# Nanobody design review: a Gemmatimonadota adenosyltransferase-domain protein

A methionine on a helix, with a glutamate beside it and an aspartate in the following loop, marks this binding site. The target is the S-adenosyl-l-methionine hydroxide adenosyltransferase C-terminal domain-containing protein from Gemmatimonadota, and the binder is a 118-residue nanobody. All structures and binding effects described here are computed, not measured.

Target sequence: MNGRWSSTKIWFALLLTASISGCAALKPEPKPLPAVITYISEEYLNVNTDLSEDRLAAVGITAGTSFASTYEGRTVKALLGTSYSDVERGEWIAQIEEDGNMQLAISFGHAAMELDCSVGDTLFVHPPK

Starting nanobody: QVQLVESGGGLVQAGGSLRLSCVVSGSISSINIYGWYRQAPGKQRELVAAINSSGLILYVDSVKGRFTISKDNAKKTVYLQMNSLKPEDTADYFCNLRQLGVVVEDVWGQGTQVTVSS

Numbering runs sequentially along each chain and follows no antibody scheme. Each mutant is made from the current lead, which at first is the starting nanobody.

Mutant 1. I51V shortens the binder's Ile51, a CDR2 residue that only grazes target Met113. The mutant is predicted to bind comparably to the current lead, which stays in place. Valine makes the same faint contact, so the missing methyl group probably contributes little.

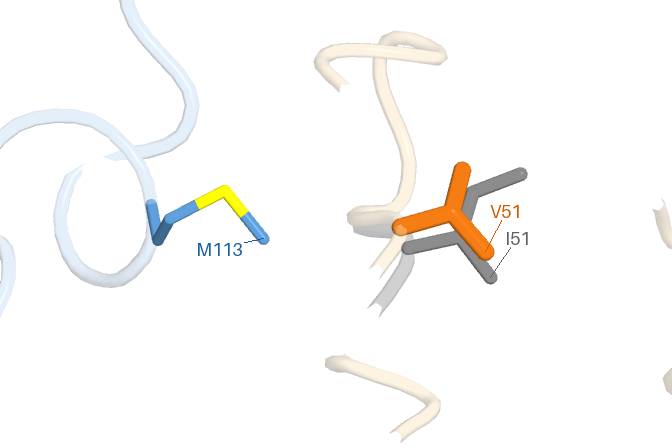
I51V beside target Met113, with the old side chain in gray, the new one in orange and the target in blue. Here and below, any dashes link polar atoms that lie close in one sampled model; the text goes by what most predictions agree on, which may be fewer bonds.

Mutant 2. L100R puts a positive charge in CDR3, where Leu100 rests against target Glu114. Binding drops, per the model, and the mutation is set aside. No reliable pose emerges. Although arginine might seem a good partner for Glu114, target Arg74 is also nearby and may repel it.

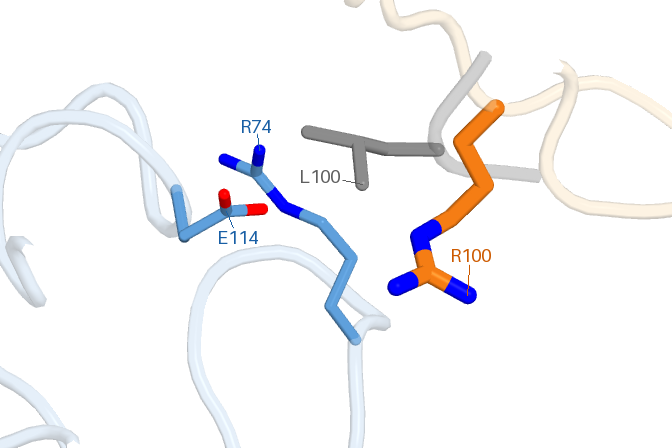
L100R with target Arg74 and Glu114.

Mutant 3. L100P replaces the same leucine, which lies against target Glu114, with a compact, rigid proline. Put simply, the binder is expected to stick just as before, and the lead is unchanged. Proline only brushes target Arg74 and Glu114, suggesting that the leucine's packing is dispensable.

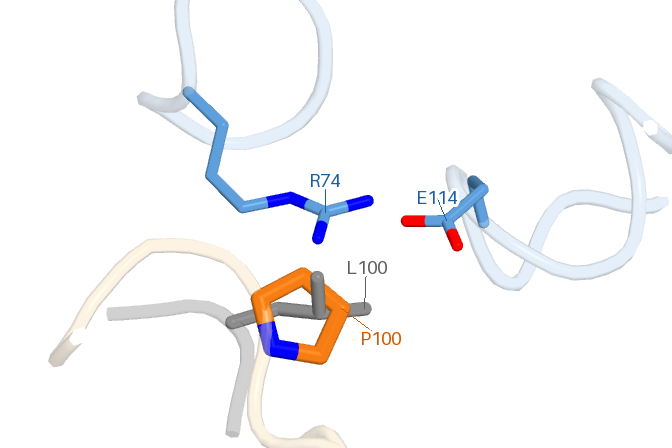
L100P with target Arg74 and Glu114.

Mutant 4. L56I, R98H and L100S alter two binder loops. In CDR2, Leu56 contacts target Leu45, Ala112 and Met113; in CDR3, Arg98 and Leu100 both touch target Glu114, the arginine forming a salt bridge. Together the mutations reduce predicted binding and are dropped. The model cannot place this mutant with confidence. Loss of the salt bridge is a plausible cause, but the three effects cannot be separated.

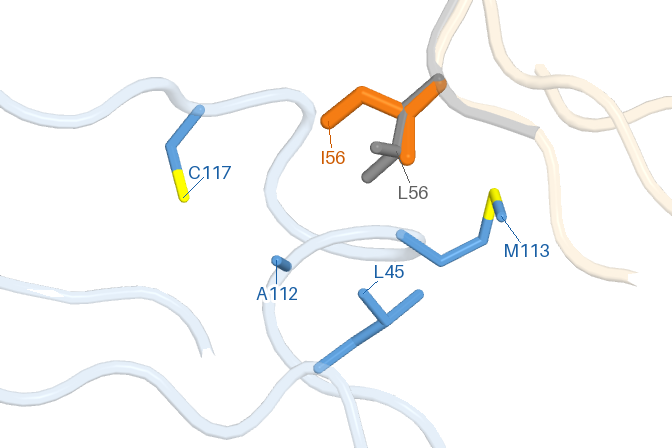
L56I, overlaid on the earlier design's pose, with target Leu45, Ala112, Met113 and Cys117.

Mutant 5. I31V, I51T and R98N span all three CDRs. Ile31 in CDR1 lightly touches target Arg74 and Asp116, Ile51 grazes target Met113, and Arg98 pairs with target Glu114. The set is expected to weaken the complex and is not kept. Its pose is uncertain, though R98N is a natural suspect because it replaces the only substantial contact among the three.

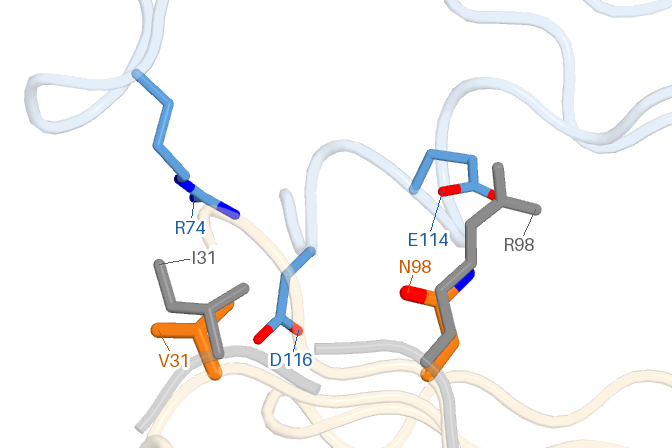
R98N and I31V with target Arg74, Glu114 and Asp116.

Mutant 6. R98N alone exchanges the salt-bridge partner of target Glu114 for a short, neutral amide. The result is a weaker predicted binder than the current lead, with no dependable pose. This mutation is therefore enough to do harm, probably because asparagine lacks both the charge and the reach of arginine.

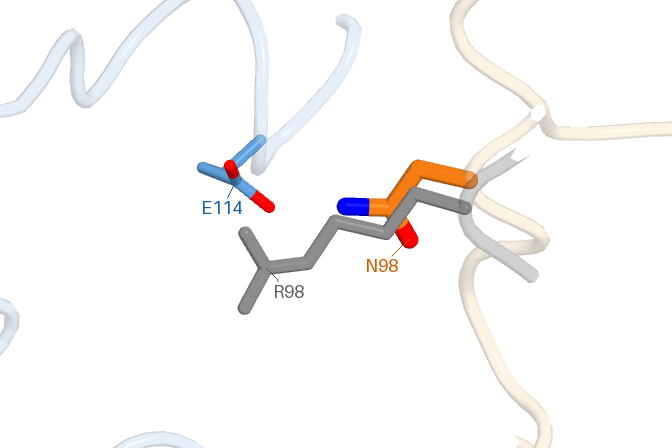
R98N with target Glu114.

Mutant 7. R98Y places a large aromatic side chain where Arg98 meets target Glu114. Modelled binding falls, and the lead stands. No clear binding mode is found. Tyrosine offers bulk and a hydrogen-bonding hydroxyl, but these apparently cannot replace a charge pair.

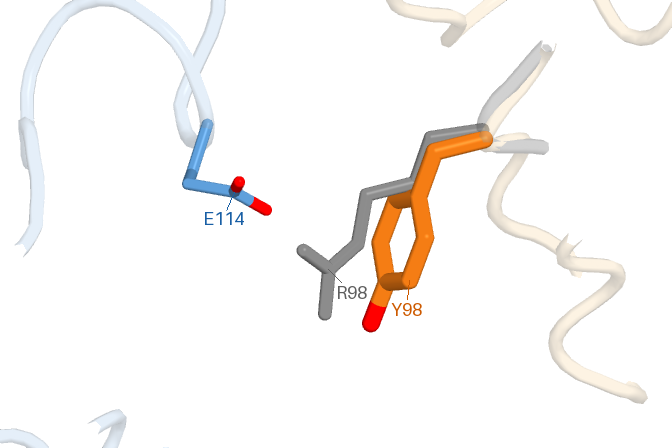
R98Y, overlaid on the earlier design's pose, with target Glu114.

Mutant 8. R98L substitutes a pure hydrocarbon for the arginine that both leans on target Glu114 and pairs with its charge. The binder is predicted to stick less tightly, so Arg98 stays. The pose is again unresolved. Amide, aromatic and aliphatic replacements all fare worse, which points to the positive charge as the likely requirement.

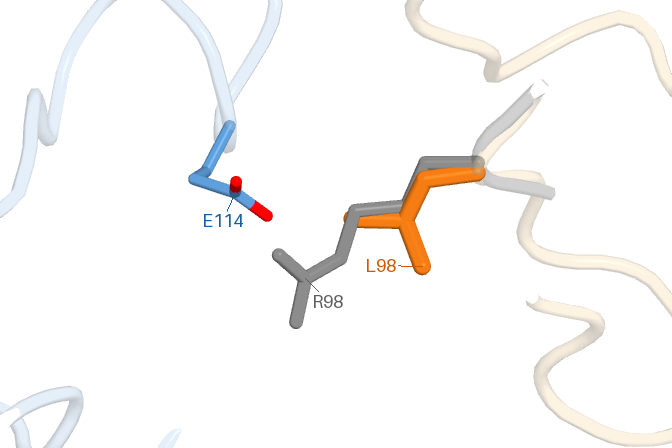
R98L, overlaid on the earlier design's pose, with target Glu114.

Mutant 9. N52M, S54H and L58M all fall in CDR2. Asn52 lies against target Met113 and hydrogen-bonds to its backbone, Asn52 and Ser54 both bond to target Asp116, and Leu58 contacts target Leu45 and His110. In this binder, the combination reduces computed binding and is discarded. There is no trustworthy pose, but replacing two small polar residues with larger ones could dismantle the bonding around Asp116.

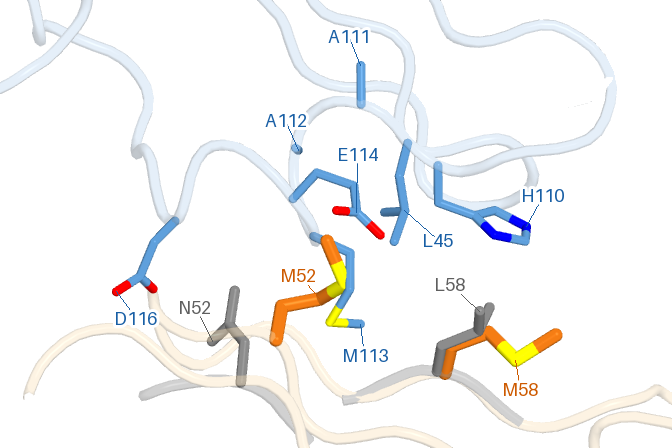
N52M and L58M, overlaid on the earlier design's pose, with target residues including Leu45, His110, Met113 and Asp116.

Mutant 10. N52A, I57L and L100Y come together. The binder's Asn52 bonds to target Met113 and Asp116, its Ile57 has no consistent target contact, and its Leu100 sits against target Glu114. A weaker complex is expected, and none of the mutations is carried forward. The model settles on no firm pose. Alanine cannot make the asparagine's side-chain hydrogen bonds, though either of the other mutations may share the blame.

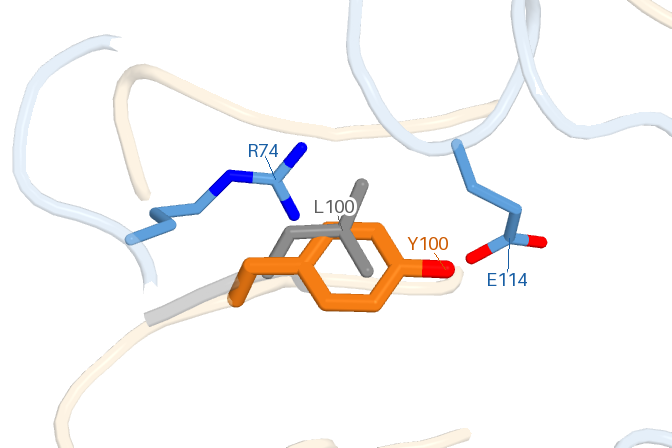
L100Y, overlaid on the earlier design's pose, with target Arg74 and Glu114.

Mutant 11. I51L moves the branch point of the binder side chain that skims target Met113. This mutant is predicted to bind more weakly than the current lead, so Ile51 stays. No convincing pose results, and the original faint contact does not explain the loss. Since valine is tolerated, branching next to the backbone may help support the shape of CDR2.

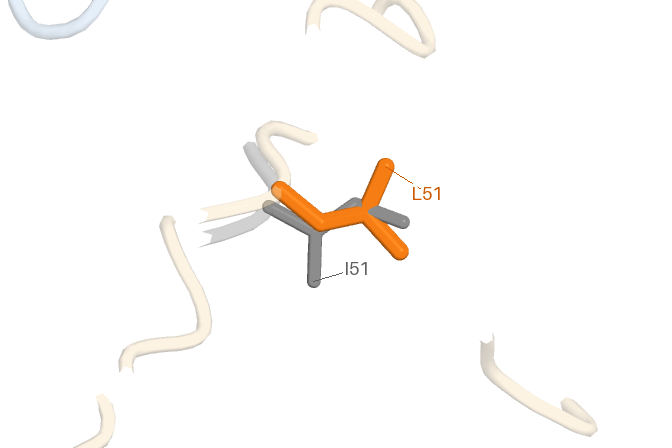
I51L, with no target residue close enough to be drawn.

Mutant 12. L56M puts a longer, unbranched side chain where the binder's Leu56 meets target Leu45, Ala112 and Met113. Binding rises, per the model, and this mutant becomes the current lead. Met56 keeps the packing against Ala112 and Met113 but not Leu45. Hydrogen bonds to target Asp116 from binder Ser53 and the Ser54 backbone also disappear. The contacts thus do not explain the gain, although flexible methionine may fit the helix more comfortably.

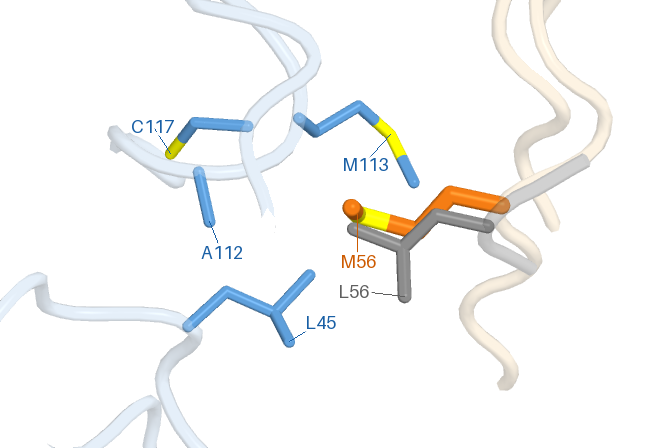
L56M with target Leu45, Ala112, Met113 and Cys117.

Mutant 13. A50M enlarges Ala50, a CDR2 residue whose methyl group touches target Met113. The binder is predicted to stick more tightly, and Met50 joins Met56 in the current lead. The new side chain retains the Met113 contact and reaches target His110, probably filling space that alanine leaves empty.

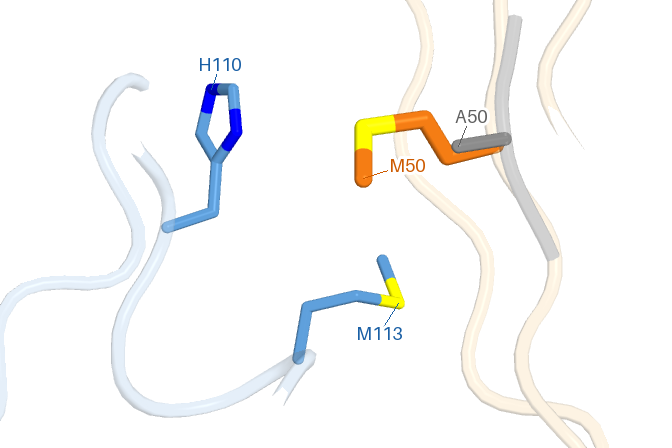
A50M with target His110 and Met113.

Mutant 14. L100R returns, now on the lead carrying both new methionines, where Leu100 still rests on target Glu114. In this binder it reduces predicted binding and is not kept. Arg100 makes only glancing contact with Glu114 and forms no salt bridge, so it seems to bring a charge near target Arg74 without a compensating partner.

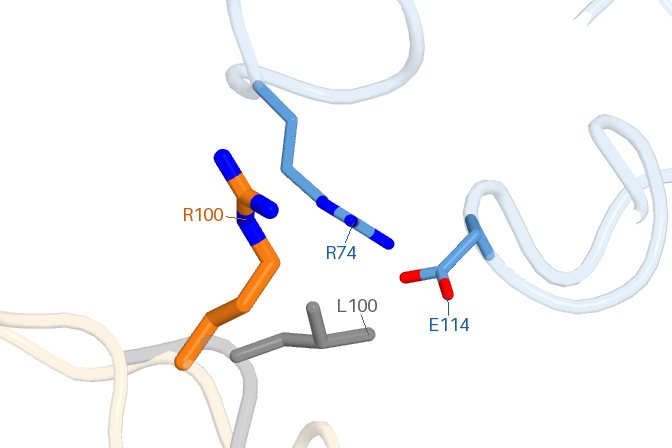
L100R beside target Arg74 and Glu114.

Mutant 15. I31R, M56N and L100R change one residue in each CDR. Beforehand, Ile31 grazes target Arg74, Met56 lies against target Ala112, Met113 and Asp116, and Leu100 contacts target Glu114. The combination is expected to strengthen the complex, and all three mutations enter the current lead. Arg31 forms salt bridges with target Glu72 and Asp116 and a hydrogen bond to the Asp116 backbone. Asn56 bonds to the backbone of target Ala112 and Cys117, while Arg100 sits near the like charge of target Arg74. Elsewhere, binder Asn52 trades its hydrogen bond to Asp116 for packing and gains a bond to the Ala112 backbone, and the backbone of binder Ser53 bonds to Asp116. Binder Ile33 and Leu58 lose their packing against target Glu114 and Leu45, respectively. The new polar contacts at positions 31 and 56 plausibly outweigh a cost from Arg100, which is unfavorable both times it appears alone, but neither can be credited separately.

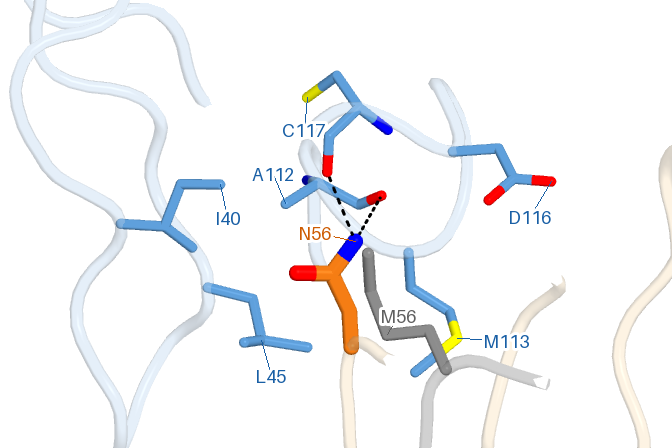
M56N with target Ile40, Leu45, Ala112, Met113, Asp116 and Cys117.

Mutant 16. L58V shortens the binder's Leu58, which now lies against target His110. Predicted binding is comparable to that of the current lead, so leucine is retained. Valine still reaches His110, suggesting that a smaller hydrophobic side chain is sufficient here.

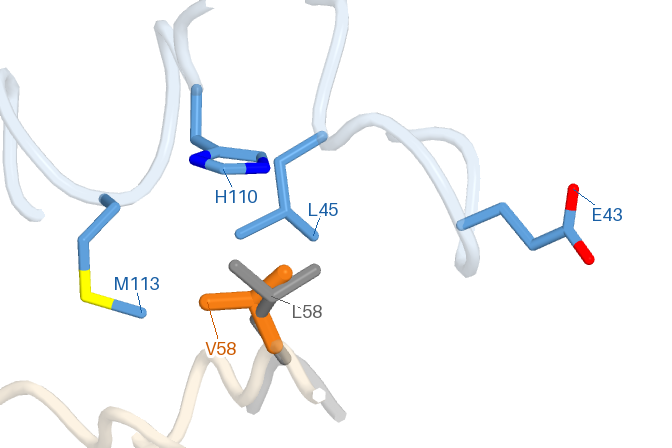
L58V with target Glu43, Leu45, His110 and Met113.

The best design overall is mutant 15, which differs from the start by I31R, A50M, L56N and L100R. It is predicted to bind far better than the starting nanobody, with moderate confidence in the modelled interface.

Final nanobody: QVQLVESGGGLVQAGGSLRLSCVVSGSISSRNIYGWYRQAPGKQRELVAMINSSGNILYVDSVKGRFTISKDNAKKTVYLQMNSLKPEDTADYFCNLRQRGVVVEDVWGQGTQVTVSS

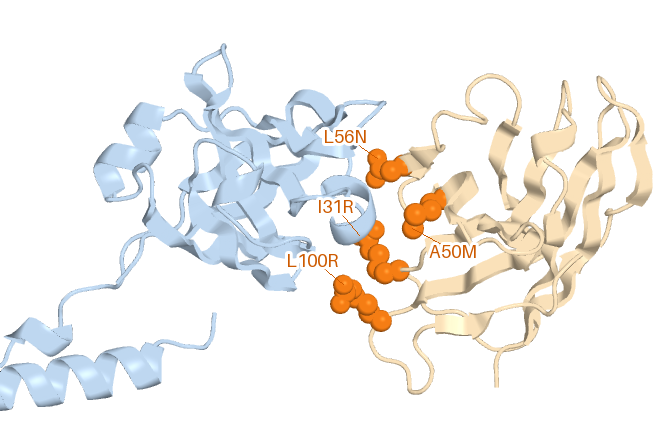
The whole final complex, with the target in pale blue, the binder in pale orange and the side chains that differ from the start as orange spheres.

Against this target, the predictions favor hydrophobic cover for Met113, surrounded by well-placed charges and hydrogen bonds. Binder Ile33 and Met50 supply the cover, and methionine is preferred to alanine at position 50. Either leucine or valine at position 58 serves against target His110. The clearest preference is for Arg98 opposite target Glu114. Arg31 near target Glu72 and Asp116 also looks useful, though its support comes only from a combined mutant.

In CDR2, the predictions favor keeping the small polar Asn52, Ser53 and Ser54 around target Asp116 and the neighboring backbone. Position 56 can take methionine for packing or, in the final combination, asparagine for backbone hydrogen bonds. The changes to avoid in the binder, by the same predictions, are neutral replacements for Arg98, leucine at position 51, combinations that remove Asn52, and arginine introduced alone at position 100, close to target Arg74.